How does an antibody grip a helical surface where some positions offer almost nothing but backbone? That was the problem posed by the hybrid cluster protein-associated redox disulfide domain from Eubacteriales. Its site set exposed glycines and polar amides between isoleucines on one side and a cysteine-rich stretch on the other, calling for both hydrophobic packing and well-placed hydrogen bonds.

The target sequence: MKKIDKHMTVTEILAVDPIIANILSGQGMNCLFCGAAVNETLEEACLVHGIEGERIDLLVAQINDFLGVPEGAEDTCI

The starting antibody Fv: VH: QVQLQQSGSEMARPGASVKLPCKASGDNFTYSLLHWVKQRHGHGPEWIGNIVPGPGFTNYAEKFKNKVTLTVDRSSRTVYMHLSRLTSEDSAVYYCTRDGSYPGLEYWGQGTSLTVSS VL: DILMTQTPLSLPVSLGDQASISCRSSQNLLESNGNSYLEWYLQRPGQSPKLLIYKASNRASGVPDRFSGSGSGTDFTLKISRVEAEDLGIYYCFQNSYGPFTFGGGTKLEIK

Predicted starting complex, target first:
């Protein structure tokens, strides 16, 4: 199961699933268009963007809920 | 050729709801970031919120959180903005807009003029 | 919420003049990657806004080189080296680093 946490770097998180770049850019973390590796943790990037405390945990939970949805369950009805 | 098609005019009564479409053409719909912007006559634009059409992940300005819901129909490549409990304050032009190959709102719909009146 | 303050509110010019428009954010927009995600838009009467400048100083595709953006952090400037009739309208700055994303109040560029 692919999961992220707030202590991972932004670079590590974007390697989990490329769509996360779009999700983070929607929050103001402009990852879609960053050309260089980012060594900040997600928590550090969030704080710079005014996202802190339980709001960071909520964002992480929302992303992990998206990532936890199985890629269309294997077709077992035959 | 990214294009964003919106309805031209919508009318509604106070207290009703309306659902404004934004139909996207061109590539990269799934991996785009589509925004909605409100502009009252004689005023500057206001950012409402955005949606990532692939996952359906949404963000809203707090001011609009209980007014607006963004949804996507992936088969028709259409994002909808639902406005509820309409008042005259909701009368405005509403734009959908999205990113291109660089940061910034490169593509804009023509706007939908919503009039809320009795 | 980040307040984006534009000055002047109205800028009367003659065609061919240089124009300079200021935008100030209530919070530092400089990110760790060295970018400030500050954009400039022109809205002509009856039209949708048009992106001119992204990341404070980069011209969008098809934007003439008479437009230039500068600044970082909290203070940003849009310059037009020689105003043409098609440049008239309302200019807005916009930040997309801190949700909710916010526009400036606008600067109307008009013929004096």
């Amino acid at each position: 199961m692919k999961k992220i946490d707030k202590h991972m770097t932004v670079t590590e998180i974007l390697a989990v699933d490329p769509i996360i770049a779009n999700i983070l850019s929607g929050q103001g973390m402009n990852c879609l268009f960053c050309g260089a590796a980012v060594n900040e943790t997600l928590e550090e990037a969030c704080l710079v963007h005014g996202i802190e405390g339980e709001r960071i945990d909520l964002l992480v939970a929302q992303i992990n809920d998206f990532l936890g949805v199985p890629e269309g369950a294997e077709d077992t009805c035959i | 050729q990214v294009q964003l098609q919106q309805s031209g005019s919508e009318m509604a009564r106070p207290g009703a709801s309306v659902k404004l479409p934004c139909k996207a053409s061109g590539d990269n719909f799934t991996y785009s970031l589509l925004h909605w912007v409100k502009q009252r006559h004689g005023h500057g634009p206001e950012w409402i919120g955005n949606i990532v059409p692939g996952p359906g992940f949404t963000n809203y300005a707090e001011k609009f959180k209980n007014k607006v819901t963004l949804t996507v129909d992936r088969s028709s490549r259409t994002v909808y903005m639902h406005l509820s409990r309409l008042t005259s304050e909701d009368s405005a032009v509403y734009y959908c807009t999205r990113d291109g190959s660089y940061p910034g709102l490169e593509y804009w719909g023509q706007g939908t003029s919503l009039t809320v009146s009795s | 919420d980040i307040l984006m303050t534009q000055t002047p509110l109205s800028l009367p010019v003659s065609l061919g003049d240089q124009a300079s428009i200021s935008c100030r954010s209530s919070q530092n927009l400089l990110e760790s990657n060295g970018n400030s995600y500050l954009e400039w838009y022109l809205q002509r009467p009856g039209q949708s806004p048009k992106l001119l400048i992204y990341k404070a100083s980069n011209r969008a595709s098809g934007v003439p080189d008479r437009f230039s953006g500068s600044g970082s952090g909290t203070d940003f400037t849009l310059k037009i080296s020689r105003v043409e009739a098609e440049d008239l309208g309302i200019y807005y700055c916009f930040q997309n680093s801190y949700g909710p994303f916010t526009f400036g109040g606008g600067t109307k560029l008009e013929i004096k």

All structures and binding outcomes here came from computation, not experiment. H: and L: mark the antibody's heavy and light chains, each numbered sequentially; residues without a prefix belong to the target. Each design modified the reference, meaning the best design so far.

## Design 1

Changing L:glutamate 31 to phenylalanine, L:serine 32 to isoleucine and L:phenylalanine 101 to leucine weakened the modelled interaction. Originally, L:Glu31 lay against His49, L:Ser32 hydrogen-bonded to Glu40, and L:Phe101 covered Gly26 through Gly28. Isoleucine could not supply that hydrogen bond, but no reliable pose emerged to show what had mattered.

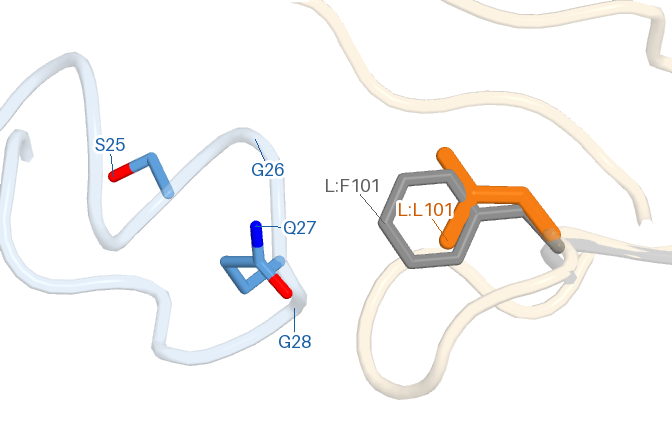
L:phenylalanine 101 to leucine near Ser25 through Gly28, overlaid on the earlier pose, with the old side chain gray, the new orange and target residues blue. In every panel, a dashed line is a polar contact in that particular model; the text goes by what most predictions agree on, which may be fewer bonds.

## Design 2

H:tyrosine 31 to alanine, L:glutamine 27 to leucine and L:tyrosine 37 to phenylalanine were together expected to enhance affinity. H:Ala31 gave up packing on Ile19 but kept the backbone hydrogen bond to Asn22, which needed no ring. L:Phe37 still met Asn30, and L:27 remained off the interface. A new bond from L:Lys55 to the Phe33 backbone may have helped. This became the reference.

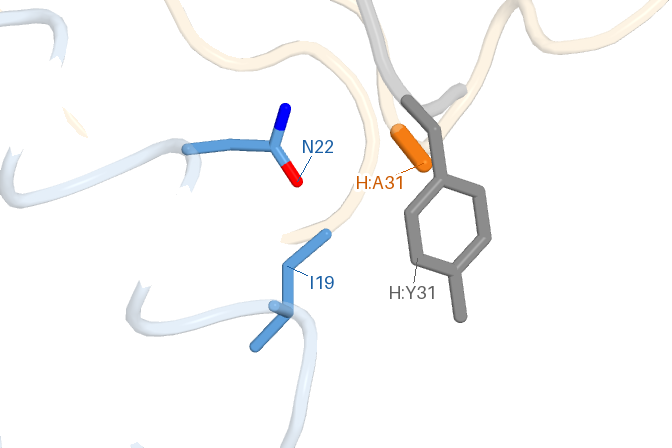
H:tyrosine 31 to alanine, beside Ile19 and Asn22.

## Design 3

With L:glutamate 31 to glutamine and L:asparagine 35 to isoleucine, the modelled interaction got weaker. Two glancing contacts had actually firmed up: L:Gln31 hydrogen-bonded to His49 and L:Ile35 packed against Cys34. The L:Lys55 bond disappeared, but the contacts gave no clear explanation.

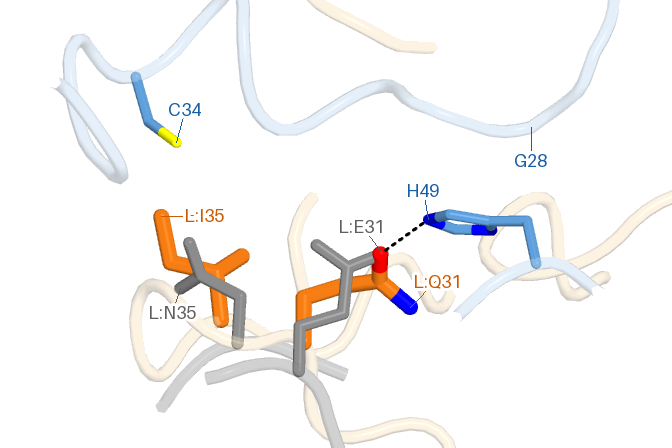
L:glutamate 31 to glutamine and L:asparagine 35 to isoleucine, with Gly28, Cys34 and His49.

## Design 4

H:serine 32 to threonine, H:leucine 33 to methionine and L:serine 97 to aspartate were expected to reduce affinity sharply. The complex could not be placed with confidence. H:Ser32 had only grazed Asn22, whereas H:Leu33 had rested on Ser25 and Gly26, and the L:Ser97 backbone had bonded to His49. A more flexible side chain or a new charge may have unsettled those contacts.

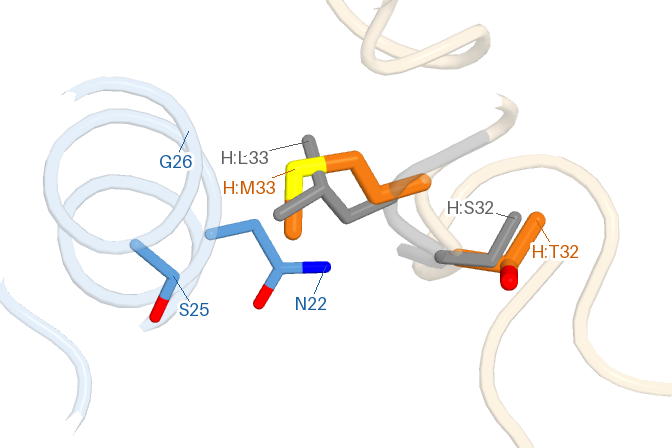
H:leucine 33 to methionine and H:serine 32 to threonine, near Asn22, Ser25 and Gly26.

## Design 5

Two rings came in, H:glycine 54 to phenylalanine and L:asparagine 35 to phenylalanine, and predicted affinity fell. They reached Glu71 and Cys34, respectively, but H:Pro55 left Ile19 and the L:Lys55 bond was lost. Peripheral bulk may have cost better contacts elsewhere.

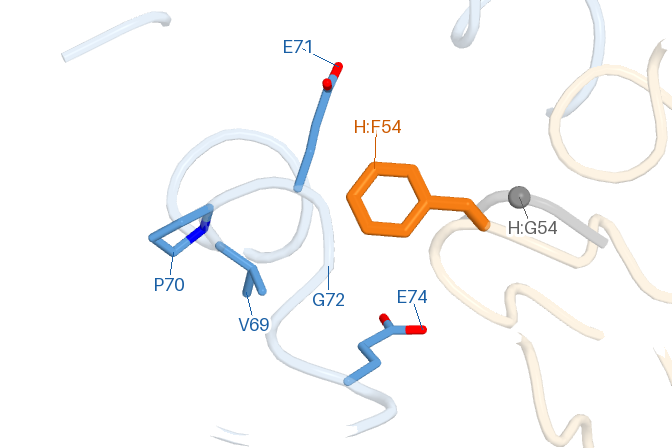
H:glycine 54 to phenylalanine, beside Val69 through Gly72 and Glu74.

## Design 6

The modelled interaction got much weaker with H:alanine 31 to glycine, H:leucine 33 to tyrosine and H:phenylalanine 57 to tyrosine. No dependable pose remained. Tyrosine may have crowded H:Leu33's seat on Ser25 and Gly26, or brought an unwelcome hydroxyl to H:Phe57's contact with Ile23, Leu59 and Gln62. Glycine could also have loosened the backbone that bonded to Asn22.

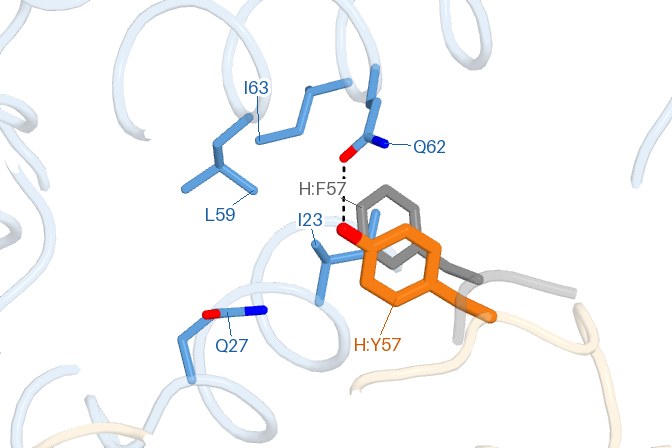
H:phenylalanine 57 to tyrosine, among Ile23, Gln27, Leu59, Gln62 and Ile63.

## Design 7

H:leucine 33 to methionine, H:asparagine 50 to leucine, H:proline 55 to threonine and L:phenylalanine 101 to leucine were expected to reduce affinity greatly. The binding geometry became uncertain. Leucine could not replace H:Asn50's hydrogen bond to the Gly26 backbone, and threonine brought polarity where H:Pro55 had fitted against Ile19, Ile23 and Phe66. Either could have contributed, as could the other changes.

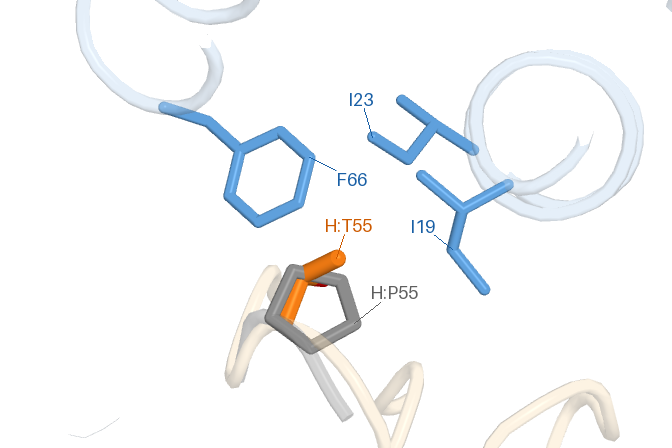
H:proline 55 to threonine, overlaid on the earlier pose by Ile19, Ile23 and Phe66.

## Design 8

Combining L:serine 32 to proline, L:phenylalanine 37 to tyrosine, L:asparagine 96 to alanine and L:tyrosine 98 to histidine left the modelled interaction far weaker. L:37 and L:96 still engaged Asn30, but L:Pro32 traded the Glu40 hydrogen bond for packing on Val48. L:Tyr98 had bonded to the Val48 backbone and packed on Val48 and His49; the shorter histidine merely brushed them. With the L:Lys55 bond also gone, lost polar contacts were a plausible cause.

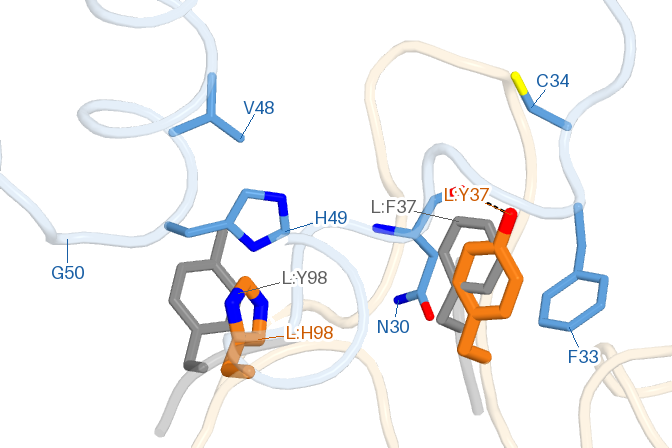
L:phenylalanine 37 to tyrosine and L:tyrosine 98 to histidine, with Asn30, Phe33, Val48 and His49.

## Design 9

After H:serine 101 to arginine and L:serine 97 to aspartate, predicted affinity dropped steeply. Small serines, one skimming Phe33 and one bonding to His49 through its backbone, had become charged residues. As with the earlier L:Asp97 design, no credible pose resulted, which cast suspicion on that aspartate without isolating it.

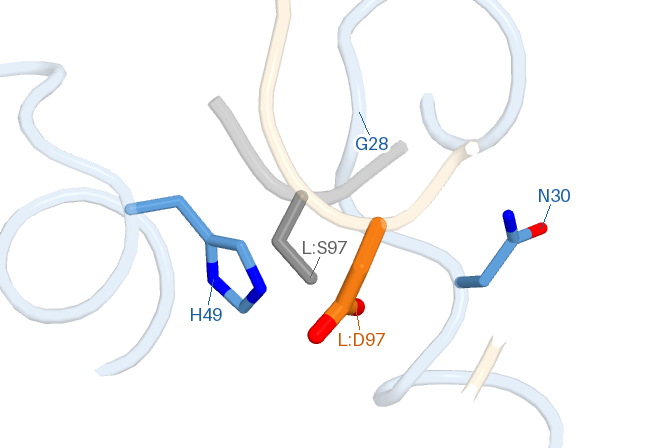
L:serine 97 to aspartate, near Gly28, Asn30 and His49.

## Design 10

H:glycine 100 to arginine and H:tyrosine 102 to phenylalanine left the modelled interaction essentially unchanged. H:100 made no lasting contact and H:102 only grazed Phe33, before and after, which probably explained the tolerance. H:Pro103 gained Asn30, and the L:Lys55 bond vanished, so it was apparently dispensable. The reference stayed.

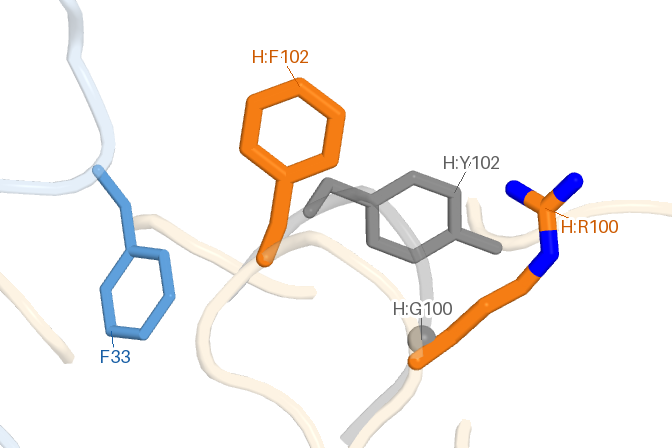
H:tyrosine 102 to phenylalanine and H:glycine 100 to arginine, with Phe33.

## Design 11

Pairing H:phenylalanine 57 to tyrosine with L:phenylalanine 101 to histidine was expected to reduce affinity substantially. The original rings had packed on the Ile23 patch and on Gln27 and Gly28, respectively. Their more polar replacements may have been costlier to bury, though no trustworthy pose was available to check.

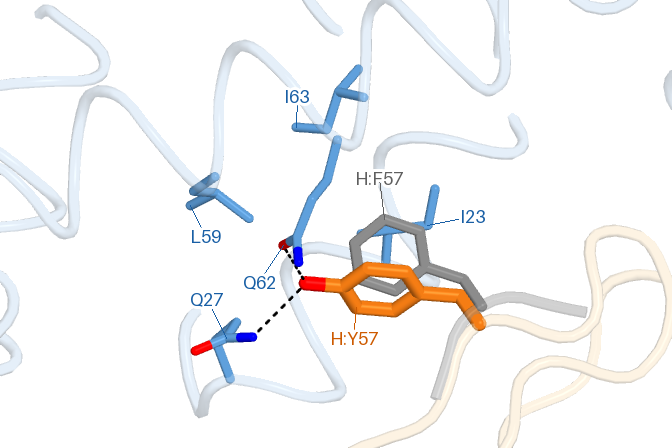
H:phenylalanine 57 to tyrosine, with Ile23, Gln27, Leu59, Gln62 and Ile63.

## Design 12

H:alanine 31 to leucine, L:glutamate 31 to phenylalanine and L:tyrosine 98 to histidine made the modelled interaction much weaker. The antibody shifted, and the H:Thr58 backbone found Gln27. H:Leu31 reached Ile19, while L:Phe31 packed on Asn30, Cys31 and Cys34. Those gains apparently did not offset L:98 again losing its hold on Val48 and His49.

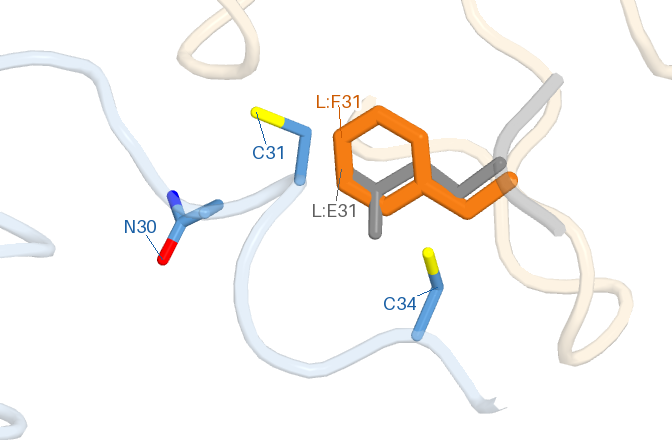
L:glutamate 31 to phenylalanine beside Asn30, Cys31 and Cys34, with the old binder overlaid on the new pose.

## Design 13

A large loss of affinity was predicted for H:asparagine 50 to tyrosine, H:tyrosine 102 to phenylalanine, L:serine 97 to asparagine and L:tyrosine 98 to alanine. No convincing pose was found. H:Phe102 had been tolerated before, so likelier causes lay in crowding Gly26 at H:50 or stripping the light chain's grip on Val48 and His49.

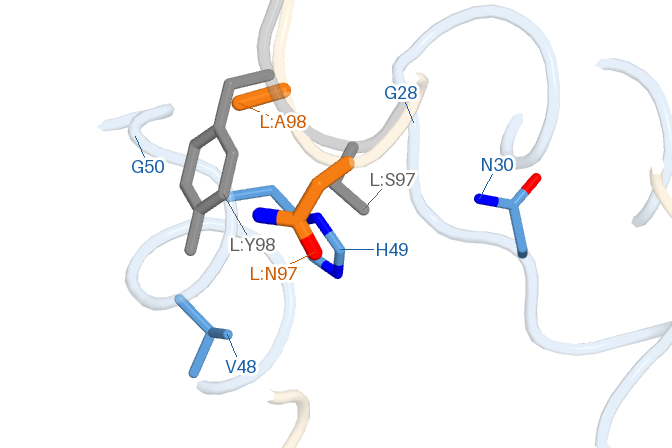
L:tyrosine 98 to alanine and L:serine 97 to asparagine, overlaid on the earlier pose near Asn30, Val48 and His49.

## Design 14

With H:serine 101 to valine, L:asparagine 96 to aspartate, L:serine 97 to tyrosine and L:tyrosine 98 to isoleucine, the modelled interaction got stronger. The antibody shifted, and this light-chain loop left Val48 and His49. L:Tyr97 packed on Asn30 and Cys31 and paired backbone to backbone with them, while L:Ile98 also met Cys31. L:Asp96 kept the backbone bond to Asn30; H:Val101 made no steady contact.

The heavy chain gained the same contacts as in design 12, so the difference probably lay in the loop's new backbone pairing and nonpolar packing. All four changes entered the reference.

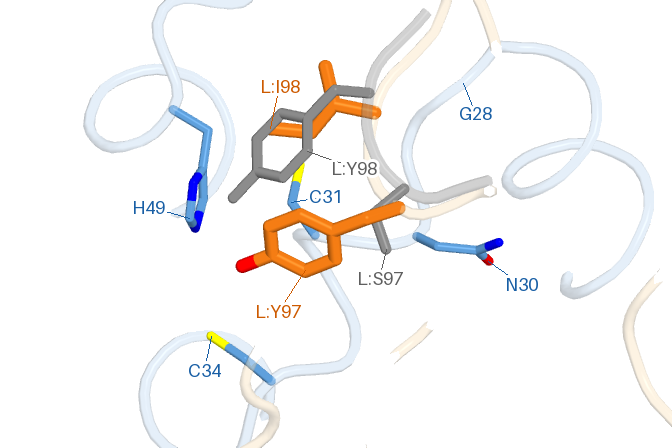
L:serine 97 to tyrosine and L:tyrosine 98 to isoleucine near Asn30, Cys31, Cys34 and His49, with the old binder overlaid on the new pose.

## Design 15

H:asparagine 50 to threonine, H:glycine 54 to leucine, H:threonine 58 to isoleucine and L:phenylalanine 101 to glycine were expected to reduce affinity markedly. The pose became unreliable. Threonine was perhaps too short for H:Asn50's bond to Gly26, and glycine removed the ring covering Gly28. The other changes added hydrophobic bulk near Phe66 and Gln27.

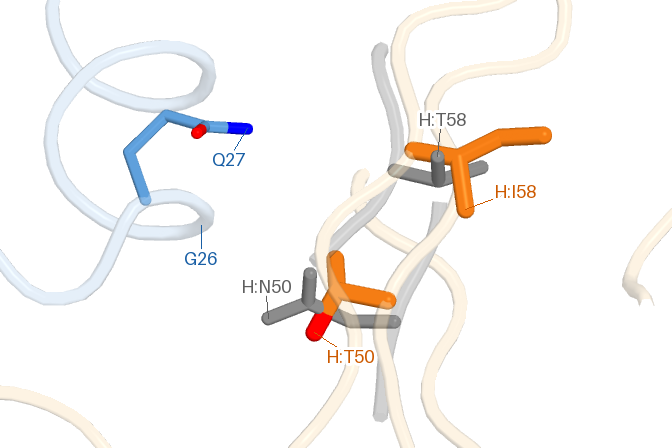
H:asparagine 50 to threonine and H:threonine 58 to isoleucine, overlaid on the earlier pose by Gly26 and Gln27.

## Design 16

Changing H:alanine 31 to serine and H:serine 32 to leucine strengthened the modelled interaction. Local contacts did not explain it: H:31 still touched Ile19 and bonded to Asn22, which H:32 still only skimmed. Farther away, L:Ser32 and L:Tyr97 gained Cys34 and L:Phe37 gained Phe33, suggesting subtly better seating. This became the reference.

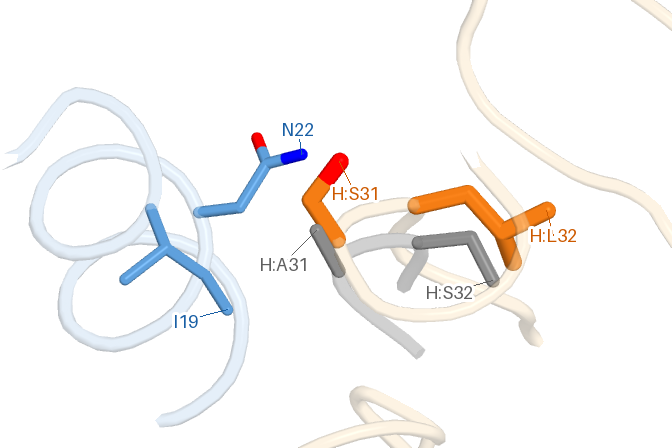
H:alanine 31 to serine and H:serine 32 to leucine, beside Ile19 and Asn22.

## Design 17

L:tyrosine 97 to serine with L:phenylalanine 101 to isoleucine made the modelled interaction far weaker. The pose shifted, and L:Ser97 returned to His49, abandoning the pairing with Asn30 and Cys31. L:Ile101 lost Gly28 and only brushed Ser25 and Gly26. One or both rings had probably stabilized the newer pose.

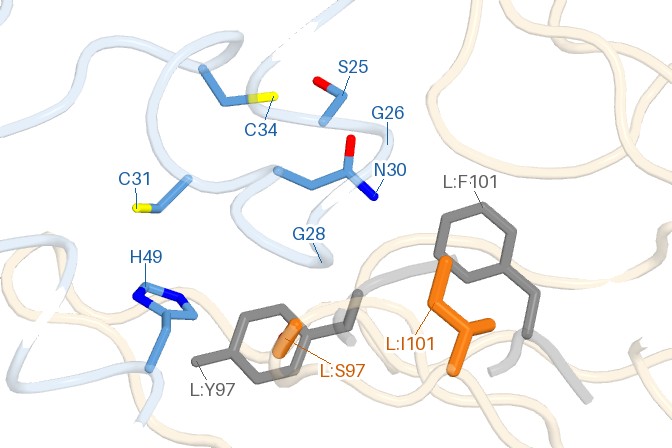
L:tyrosine 97 to serine and L:phenylalanine 101 to isoleucine, with Gly26, Gly28, Asn30, Cys31 and His49.

## What the target wanted

The best was design 16, which included the changes from designs 2 and 14 and was predicted to bind far more strongly than the start.

Its sequence: VH: QVQLQQSGSEMARPGASVKLPCKASGDNFTSLLLHWVKQRHGHGPEWIGNIVPGPGFTNYAEKFKNKVTLTVDRSSRTVYMHLSRLTSEDSAVYYCTRDGVYPGLEYWGQGTSLTVSS VL: DILMTQTPLSLPVSLGDQASISCRSSLNLLESNGNSFLEWYLQRPGQSPKLLIYKASNRASGVPDRFSGSGSGTDFTLKISRVEAEDLGIYYCFQDYIGPFTFGGGTKLEIK

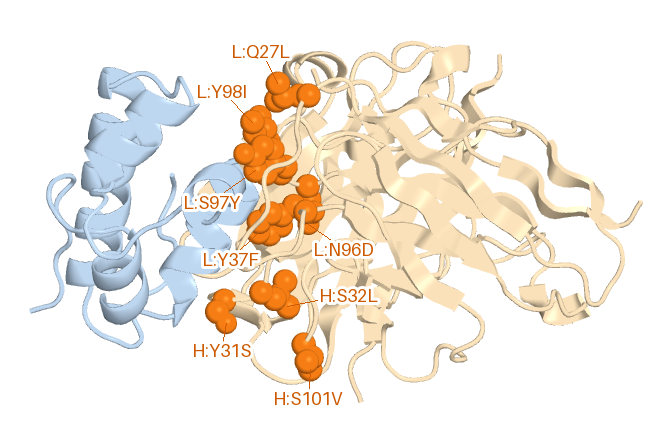
The final complex, with the target pale blue, the binder pale orange and side chains differing from the start as orange spheres.

The predictions favored nonpolar H:Val52, H:Pro55 and H:Phe57 against the patch around Ile19 and Ile23, with H:Leu33 over Ser25 and Gly26. They favored amides at H:50 and H:59 for the exposed backbone at Gly26 and Gln27, and a small H:31 bonding to Asn22 through its own backbone. On the light chain, they favored L:Phe101 over Gly28, L:Phe37 against Asn30, Phe33 and Cys34, and aromatic L:Tyr97 with aliphatic L:Ile98 at Cys31, supported by backbone hydrogen bonds.

They argued against replacing H:Leu33, H:Asn50 or L:Phe101, and against tyrosine at H:57, aspartate at L:97, histidine at L:98 and hydrophobic bulk at L:35. Because changes always came in groups, these preferences remained inferences.